# One Face, Two Chemistries: Reading a Binder Interface Mutation by Mutation

A patch that is greasy in the middle and charged around the rim asks two things of a binder at once. Apolar side chains must fill the centre, while polar and charged ones must find partners at the edge without burying a charge that has none. The target here is a DUF4268 domain-containing protein from a Flavobacteriales bacterium, and the binder is a 64-residue minibinder.

Every structure and every verdict on binding below is calculated; none is measured in a laboratory. Whether any of these designs really binds is unknown.

Target sequence: MWSKEESRNRKMRFFTNFGIYMKKYIPEYGEKIRWVNYRTGVNDIKFKIECQKKISRVCIDIVHKDQSIREIFYEQFEEFKSILNQSMDEMVWIKKYRLDSGYYIARIYTELTGPSINSESDWGEIYCFIEKNLIALHEFWEVSQDIFRDLDN

Starting binder sequence: IEEFIEKAKSGELTAADLKEFLEMLDSGELKDDYAKVSAFFLAFFSKGNFTEEQNEVLAEAGAN

Predicted structure:
């Protein structure tokens, strides 16, 4: 049975190694991309990687505290739904997603079920899943971020 | 680079081998070898059971 410290250390190694896995991508311009802690440049829009027992997700999280603002941004993502569906694995669109903290966000995500962060031999498969979807999301964001940035103002 | 891929597939990749590969990657020497780098990482991370020495190499590489 894993202690709380052992689980935290495994998760840290998992994401450290994912960062190394992604070193094969070299940006042509600008800053080195932080794949694990992706910087969207738009307030309250986060790209999140979640890995748990038998479930891994790549998520677009819209985390504005004000529900009306969250809905405006969510609706803007919906206008790009066709484009996202062309490049991402099938996504689940949730306008009102309840976090463990009790707060609500909007979440748009794709998930891989079966492979586990708790099994190191599964990590390669999980990394491929995250890589495919995170690269697709990055490419989408490079061409669309100004629209979301304008909404933020 | 094919030698590293074969060692990763067979489970014969040493921590020293891993360090050498990661240094080549960080230097830019492998910038034109995307497909082979991907093959290496897939083979390596699909084996699991990383040794303590391999984990130390990976932790050091991730810190830079």
């Amino acid at each position: 049975m894993w202690s709380k410290e052992e689980s935290r250390n495994r998760k840290m190694r998992f994401f450290t190694n994912f960062g190394i896995y992604m070193k094969k991508y070299i940006p042509e311009y600008g800053e080195k991309i932080r794949w694990v802690n992706y910087r969207t440049g738009v307030n309250d829009i986060k790209f999140k990687i979640e890995c748990q027992k038998k479930i891994s997700r790549v998520c677009i999280d819209i985390v504005h505290k004000d529900q009306s603002i969250r809905e405006i941004f969510y609706e803007q993502f919906e206008e790009f739904k066709s484009i996202l569906n062309q490049s991402m694995d099938e996504m689940v669109w949730i306008k009102k997603y309840r976090l463990d903290s009790g707060y609500y966000i909007a979440r748009i995500y794709t998930e891989l079920t079966g492979p586990s962060i708790n099994s190191e031999s599964d990590w390669g498969e999980i990394y491929c899943f995250i890589e495919k979807n995170l690269i697709a999301l990055h490419e989408f964001w490079e061409v669309s971020q100004d629209i979301f940035r304008d909404l933020d103002n | 680079i094919e030698e590293f891929i074969e060692k990763a597939k067979s489970g014969e990749l040493t921590a020293a081998d891993l360090k050498e590969f990661l240094e080549m990657l960080d230097s830019g020497e492998l910038k034109d070898d995307y497909a082979k780098v991907s093959a290496f990482f897939l083979a390596f991370f699909s084996k699991g059971n990383f040794t303590e020495e391999q984990n130390e190499v990976l932790a050091e590489a991730g810190a830079n």

On the target, Asn17, Ile20, Tyr21 and Tyr127 form much of the apolar centre. Lys23, Lys24 and Arg13 supply positive charge around it, and Glu120 supplies negative charge beside Trp123. The starting binder lays helix 3 across this surface, with Phe41 and Phe45 facing the centre. Helix 2 reaches Lys23, helix 4 adds Leu58 and Ala61 near Ile20, and a loop after helix 3 meets Glu120.

Each mutant below is compared with the parent sequence, meaning the best design so far. Try to guess each outcome before reading the answer.

## Phe50→Arg

In the loop after helix 3, how does exchanging an aromatic side chain for a long, positively charged one affect the design?

Prediction: The mutation is predicted to be beneficial, and Arg50 joins the parent sequence. Phe50 packs on the target's Glu120 and Trp123, and its backbone hydrogen-bonds to Glu120. Arg50 instead forms a salt bridge with Glu120, and its side chain hydrogen-bonds to that residue's backbone. The neighbouring Asn49 loses its own backbone bond to Glu120. The likely reason for the gain is charge: a positive side chain suits an acidic partner.

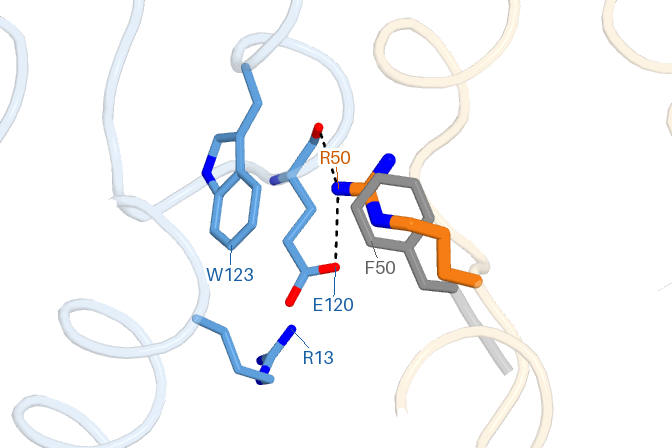
Phe50→Arg in close-up, with the old side chain gray, the new one orange, and target residues Arg13, Glu120 and Trp123 blue. Dashes in these pictures mark polar contacts in a single prediction; only those that persist from model to model count as bonds in the text.

## Ser38→Asp / Asn55→Gln

What follows when helix 3 gains a negative charge at position 38 and helix 4 gains a slightly longer amide at position 55?

Prediction: This double mutant underperforms the parent sequence in silico, so neither mutation is kept. Ser38 hydrogen-bonds to target Lys24; Asp38 replaces that with a salt bridge but also sits close to the like charge of the target's Glu131. Gln55 packs on Arg13, which Asn55 only grazes. Meanwhile binder Tyr34 loses its contacts with Tyr25 and Glu131. Repulsion from Glu131 may offset the new salt bridge, though the pair does not show which mutation does the harm.

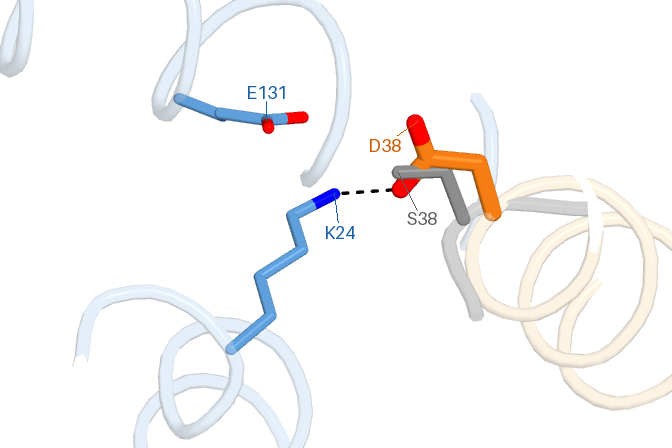
Ser38→Asp in close-up, with target residues Lys24 and Glu131.

## Arg50→Pro

How does the design respond when the loop's Arg50 becomes proline, a compact residue with no charge?

Prediction: The mutation is strongly deleterious by calculation, and Arg50 stays. The salt bridge and the side-chain hydrogen bond to Glu120 both vanish, leaving Pro50 with only a glancing touch on that residue. Farther away, Tyr34 loses its hydrogen bonds to Tyr25 and Glu131, and Phe45 no longer packs on Tyr21. Loss of the charge that pairs with Glu120 is a probable contributor.

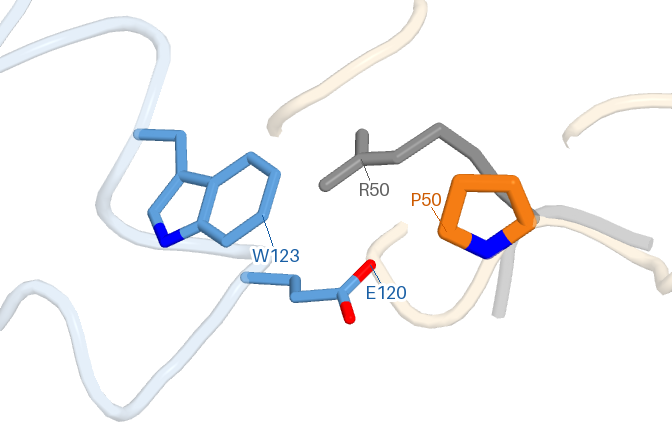
Arg50→Pro in close-up, with target residues Glu120 and Trp123.

## Lys47→Tyr / Leu58→Met

Does the interface gain or lose when a loop lysine becomes aromatic and a helix 4 leucine becomes methionine?

Prediction: The modelled interface deteriorates, and the parent sequence is unchanged. Met58 keeps the packing of Leu58 on the target's Asn17 and Ile20, as one apolar side chain replacing another might. Lys47 makes only slight contact with Glu120 and Ser121, and Tyr47 makes none that lasts. The backbone bond between Phe45 and Gly124 disappears, as do Tyr34's hydrogen bonds. The contacts do not assign the loss to either mutation.

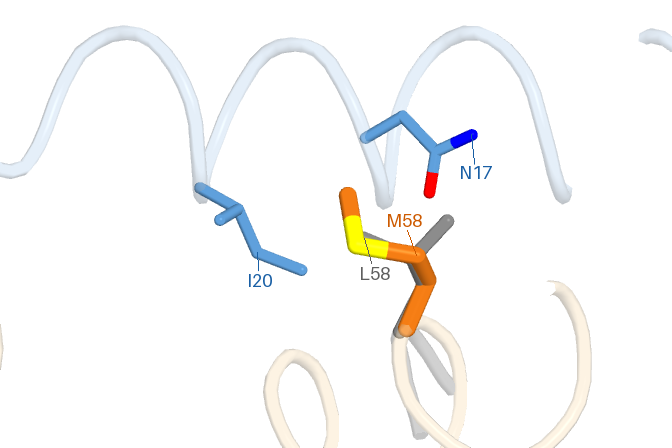
Leu58→Met in close-up, with target residues Asn17 and Ile20.

## Phe41→Leu / Gly48→Thr

Helix 3 trades an aromatic ring for a smaller apolar side chain, and the following loop trades glycine for threonine. What is the result?

Prediction: The calculation strongly disfavors this mutant, so Phe41 and Gly48 remain. Phe41 packs on Ile20 and Tyr21; Leu41 keeps Tyr21, gives up Ile20 and picks up Lys24. Thr48 packs on Ser121, where Gly48 has little contact. Tyr34 loses its packing and hydrogen bond with Tyr25. The smaller side chain at 41 may fill less of the apolar centre, but the size of the drop cannot be pinned on it while Thr48 is also present.

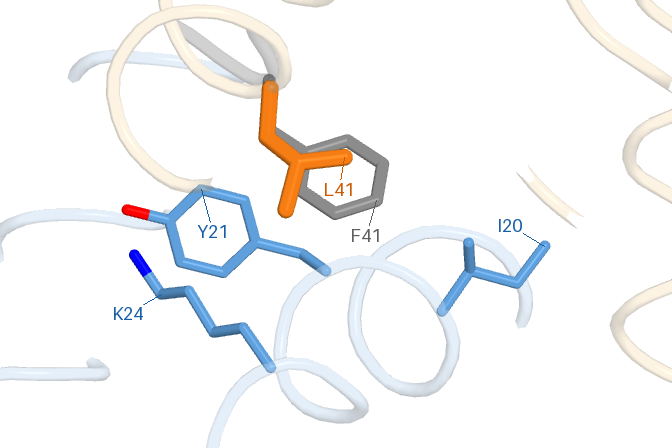
Phe41→Leu in close-up, with target residues Ile20, Tyr21 and Lys24.

## Arg50→Met / Asn55→Tyr

What if the loop's charged residue becomes apolar while helix 4 gains an aromatic one?

Prediction: Affinity is expected to fall sharply, and neither mutation is carried forward. Met50 packs on Trp123 and keeps a backbone hydrogen bond to Glu120, but it has no charge to pair with that glutamate. Tyr55 gains packing on Arg13 and Glu120 plus a hydrogen bond to Glu120, and Glu52 forms a salt bridge with Arg13. These additions evidently do not compensate. The missing positive charge at 50 is a plausible factor, not an isolated one.

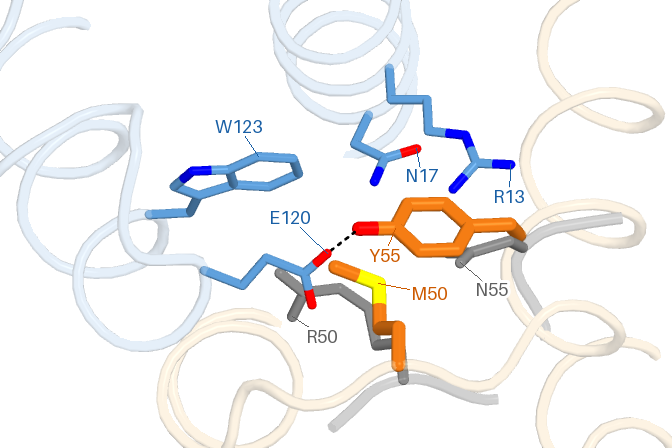
Arg50→Met and Asn55→Tyr in close-up, with target residues Arg13, Asn17, Glu120 and Trp123.

## Tyr34→Thr / Arg50→Phe

How does the design fare with a small polar residue at 34 in helix 3 and phenylalanine back at 50?

Prediction: This mutant falls far below the parent sequence in silico, and both mutations are dropped. Tyr34 packs on Lys24 and Tyr25 and hydrogen-bonds to Tyr25 and Glu131; Thr34 retains only a faint touch on Lys24. Phe50 recovers packing on Glu120 and Trp123 but gives up the salt bridge. Lost charge pairing at 50 and lost reach at 34 may both contribute, in unknown shares.

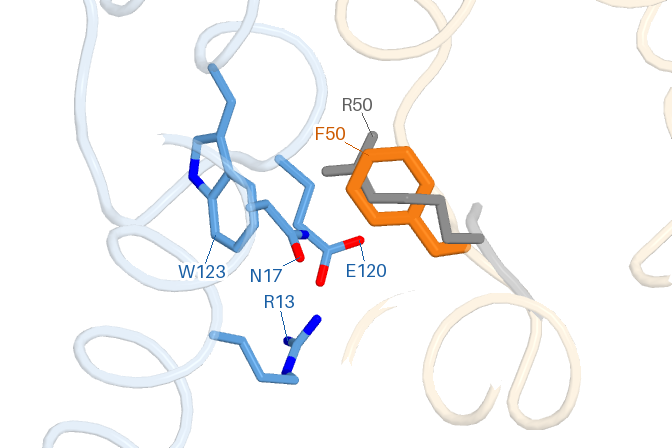
Arg50→Phe in close-up, with target residues Arg13, Asn17, Glu120 and Trp123.

## Tyr34→Lys / Phe41→Leu

Two aromatic residues on helix 3 are replaced, one by a flexible cation and one by leucine. Which way does the prediction move?

Prediction: The pair is predicted to be beneficial, and Lys34 and Leu41 both enter the parent sequence. Lys34 still packs on Lys24 and Tyr25 but loses the hydrogen bonds to Tyr25 and Glu131. Leu41 keeps Tyr21 and releases Ile20. On paper this is a net loss of contacts, so they do not explain the gain, and the two mutations cannot be credited separately.

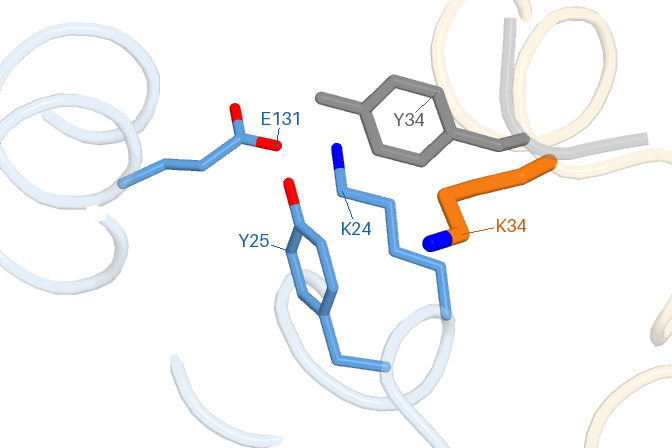
Tyr34→Lys in close-up, with target residues Lys24, Tyr25 and Glu131.

## Leu41→Val / Leu58→Tyr

What happens when helix 3 carries a smaller apolar residue at 41 and helix 4 a larger aromatic one at 58?

Prediction: The mutant is strongly deleterious in the calculation, and both leucines stay. In the parent sequence, Leu41 packs on Tyr21, and Leu58 packs on Asn17 and Ile20. The model gives no dependable placement for the mutant, so its new contacts cannot be read. A bulkier, more polar Tyr58 may fit poorly beside Ile20, but Val41 could share the blame.

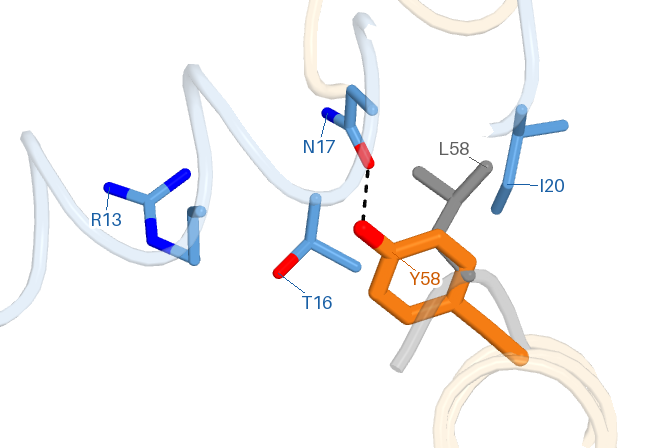
Leu58→Tyr in close-up, with target residues Arg13, Thr16, Asn17 and Ile20.

## Leu25→Phe / Phe45→Leu

An aromatic ring is added on helix 2 and another removed from helix 3. Does the exchange balance?

Prediction: It does not; the mutant ranks far below the parent sequence, which is retained. Phe25 extends the packing on Lys23 to Lys24. Phe45 packs on Asn17, Tyr21 and Tyr127 and shares a backbone bond with Gly124, whereas Leu45 loses Tyr127 and Gly124 while gaining Ile20. Arg50 also loses its side-chain bond to the backbone of Glu120. The smaller, non-aromatic Leu45 may fill the centre less well, though Phe25 is a confounder.

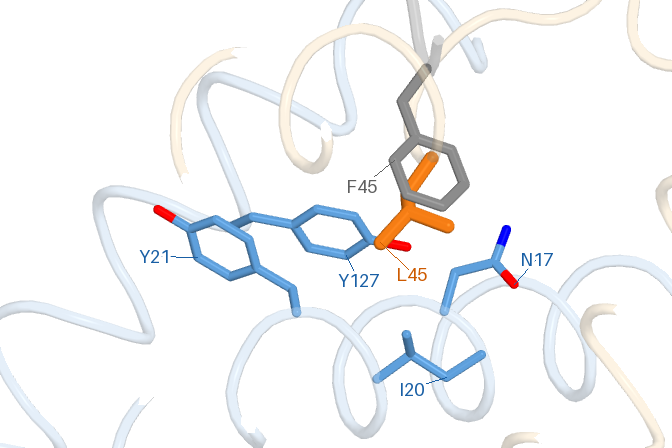
Phe45→Leu in close-up, with the old binder laid onto the new pose and target residues Asn17, Ile20, Tyr21 and Tyr127.

## Asp17→Glu / Ala63→Lys

Helix 2 receives a longer acid and the end of helix 4 a positive charge. What do these changes do?

Prediction: The modelled interface improves, and Glu17 and Lys63 are carried forward. Neither position has a lasting target contact before or after mutation. The one change seen at the interface is a new backbone hydrogen bond from Asn64 to the target's Lys32. The contacts offer no firm explanation, and the two mutations are not separated.

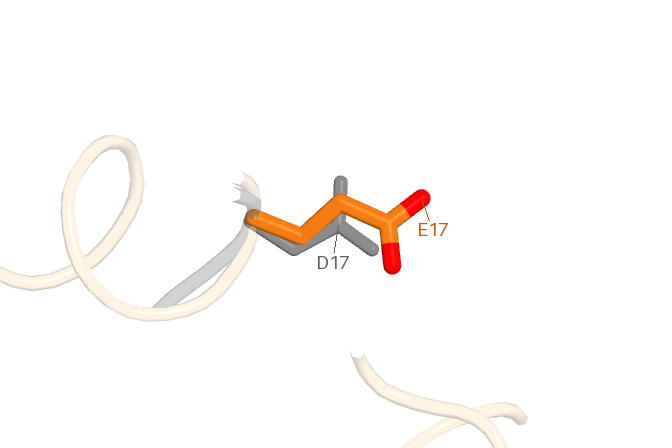
Asp17→Glu in close-up; no target residue is close enough to be drawn.

## Lys34→Glu

How much does reversing the charge at position 34 on helix 3 matter?

Prediction: The mutation is predicted to be neutral, and Lys34 is retained. Lys34 packs on target Lys24; Glu34 leaves it and only brushes Tyr25. Since neither the lost packing nor the reversed charge shifts the result, this edge position seems to contribute little in the present parent sequence.

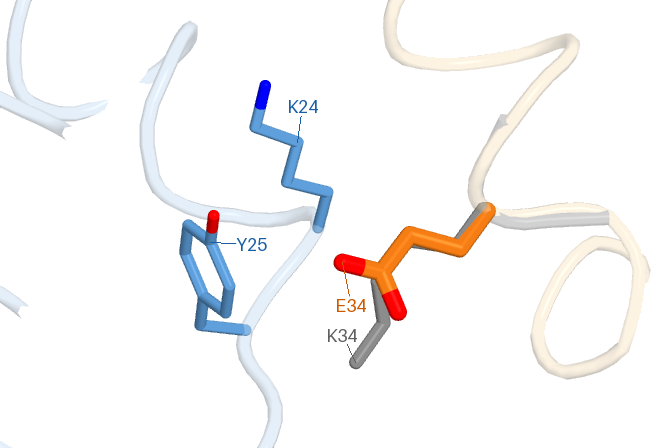
Lys34→Glu in close-up, with target residues Lys24 and Tyr25.

## Ser46→Asp

Near the end of helix 3, what does replacing a small neutral residue with an acid do?

Prediction: The calculation rejects the mutation by a large margin, and Ser46 stays. Ser46 lies lightly against Ser121 and Gly124; Asp46 touches only Ser121. Next door, Phe45 loses its backbone bond to Gly124, while Leu42 gains packing on Tyr21. A negative charge is probably unwelcome here, as this stretch of the target also carries Glu120 and Glu125.

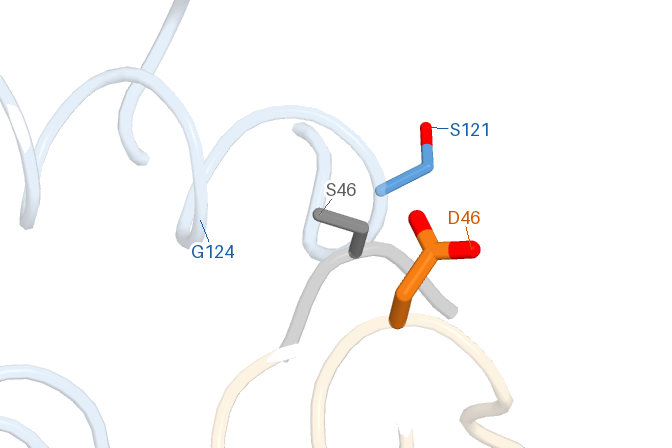
Ser46→Asp in close-up, with target residues Ser121 and Gly124.

## Asp26→Ile / Ser46→Thr

What is the effect of an apolar residue in place of the acid on helix 2, together with a slightly larger hydroxyl residue at 46?

Prediction: The mutant is expected to show reduced affinity, and the parent sequence holds. Asp26 packs on Lys23 and forms a salt bridge with it; Ile26 keeps only the packing. Thr46 still makes slight contacts, now including Glu125. Ala61 loses its packing on Ile20 and its backbone bond to Lys23. Losing the charge partner of Lys23 is a reasonable suspect, but Thr46 prevents a clean assignment.

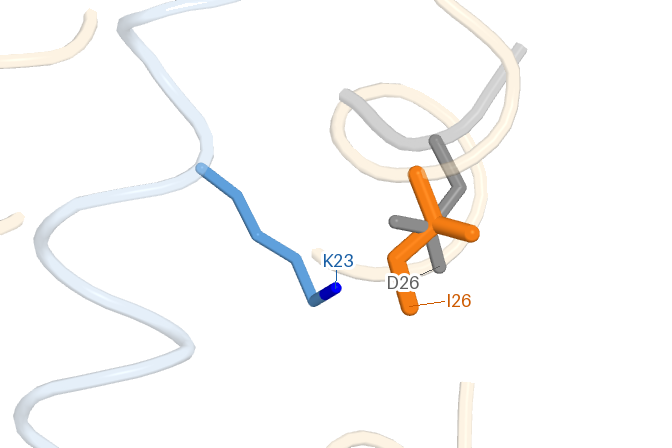
Asp26→Ile in close-up, with target residue Lys23.

## Leu58→His

On helix 4, how does the design take a polar ring in place of leucine?

Prediction: This single mutation is strongly deleterious in silico, and Leu58 remains. Leu58 packs on Asn17 and Ile20. The mutant's placement is too uncertain for its contacts to be described. Histidine's greater polarity probably suits the apolar surface of Ile20 less well than leucine does.

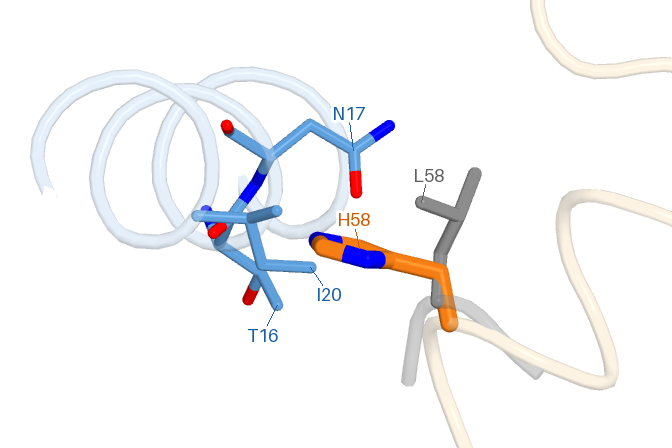
Leu58→His in close-up, with the variant laid onto the earlier design's pose and target residues Thr16, Asn17 and Ile20.

## Lys34→Arg / Ala59→Asn

One cation replaces another on helix 3, and a small polar residue replaces alanine on helix 4. Does the ranking shift?

Prediction: The two designs are effectively level, so the parent sequence stands. Arg34 packs on Lys24 and Tyr25, and its side chain hydrogen-bonds to the backbone of Lys24. Asn59, like Ala59, makes only light contact with Thr16. The extra contacts of Arg34 bring no predicted advantage in this pairing.

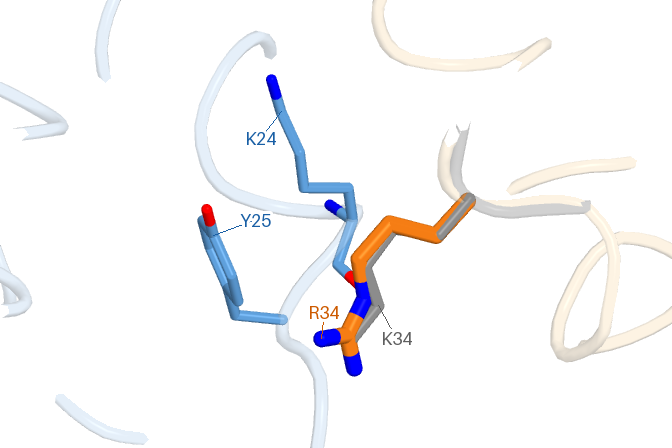
Lys34→Arg in close-up, with target residues Lys24 and Tyr25.

## Leu22→Ile / Lys34→Trp

What comes of a subtle apolar swap on helix 2 combined with a large aromatic residue at 34?

Prediction: The outcome is neutral, and neither mutation is adopted. Trp34 packs on Lys24 and Tyr25, and Leu41 gains packing on Lys24, but Ala61 loses its backbone bond to Lys23. Ile22 grazes Ile20 just as Leu22 does. Gains and losses may cancel; the contacts alone cannot show it.

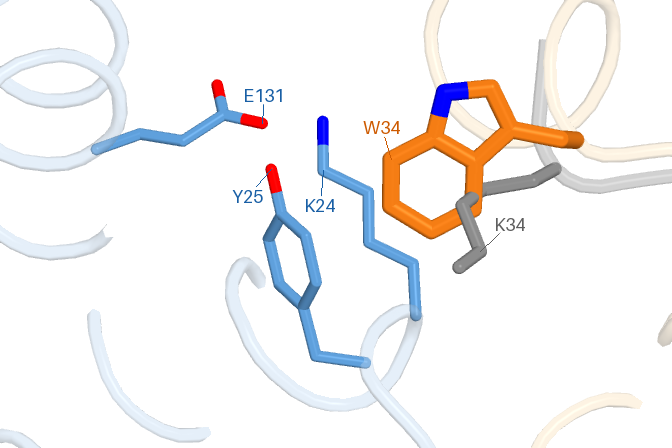
Lys34→Trp in close-up, with target residues Lys24, Tyr25 and Glu131.

## Asn55→Tyr

Tested alone on helix 4, how does tyrosine at 55 compare with asparagine?

Prediction: It is about equal to the parent sequence, which keeps Asn55. Tyr55 packs on Arg13 and Glu120 and hydrogen-bonds to Glu120, while Glu52 gains a salt bridge with Arg13. Against this, Arg50 loses its salt bridge with Glu120, and Ala61 no longer packs on Ile20. The new contacts may simply replace old ones of similar value.

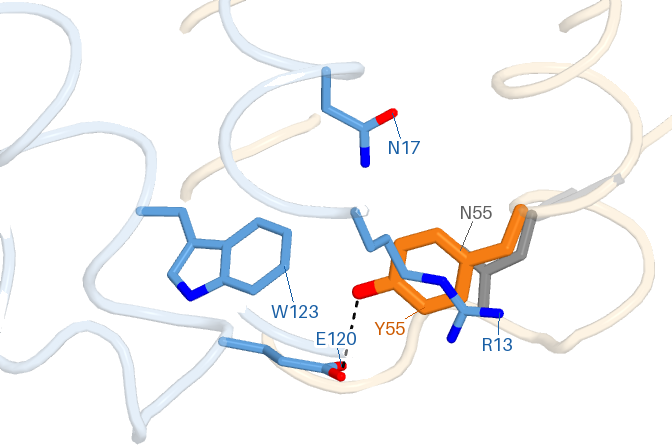
Asn55→Tyr in close-up, with target residues Arg13, Asn17, Glu120 and Trp123.

## Leu42→Ala / Arg50→Tyr

What if helix 3 loses apolar bulk at 42 while the loop exchanges its cation for an aromatic residue?

Prediction: The mutant is disfavored by the calculation, and Leu42 and Arg50 stay. Leu42 packs on Gly124 and Cys128, whereas Ala42 only skims Tyr21. Tyr50 loses both the salt bridge and the side-chain hydrogen bond to Glu120. Reduced apolar bulk and lost charge pairing are both credible causes, and the double mutant does not divide them.

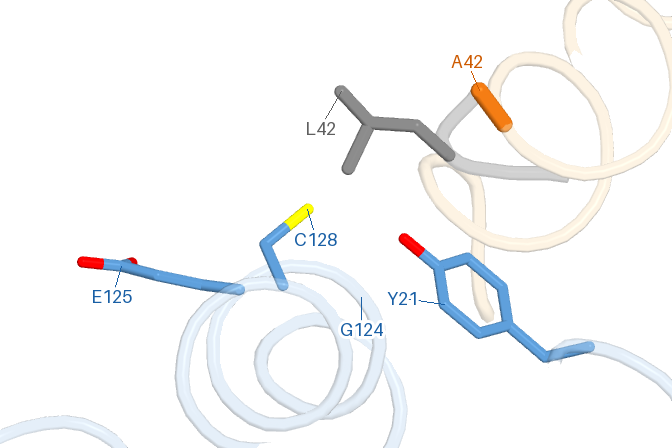
Leu42→Ala in close-up, with target residues Tyr21, Gly124, Glu125 and Cys128.

## The best design

The overall best is the parent sequence carrying Glu17, Lys34, Leu41, Arg50 and Lys63. It is predicted to be far better than the starting design, with a confidently modelled interface.

Final binder sequence: IEEFIEKAKSGELTAAELKEFLEMLDSGELKDDKAKVSAFLLAFFSKGNRTEEQNEVLAEAGKN

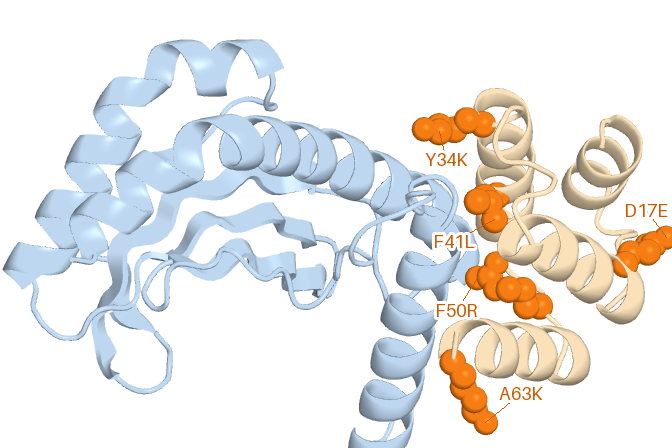
The whole final complex, with the target pale blue, the binder pale orange, and side chains that differ from the start shown as orange spheres.

## What this target wants from a binder

The predictions favor a positive side chain at binder position 50, facing target Glu120. Arginine outranks phenylalanine and proline in single mutations, and the mutants with methionine or tyrosine there also lose, though alongside other changes.

For the apolar centre, they favor leucine at 58: histidine alone is strongly disfavored, while methionine and tyrosine fail only in combinations. Phenylalanine at 45 and leucine at 42 also look worth keeping, with less certainty, because their replacements were never tested alone. Leucine is acceptable at 41, but it entered only together with Lys34, so its own share is unknown.

Around the rim, Asp26 matches Lys23 and Ser38 bonds to Lys24; keeping both is favored, again on evidence from double mutants. Position 46 favors a small, neutral serine over aspartate. Position 34 is permissive, since lysine, glutamate, arginine and tryptophan rank alike in the later parent sequence, the last two with companion mutations. Position 55 accepts asparagine or tyrosine. The gain from Glu17 and Lys63 remains unexplained.

What the predictions advise against is removing the positive charge at 50, adding a negative one at 46, or placing a polar ring at 58. They also caution against counting contacts: several mutants gain some and still rank no higher.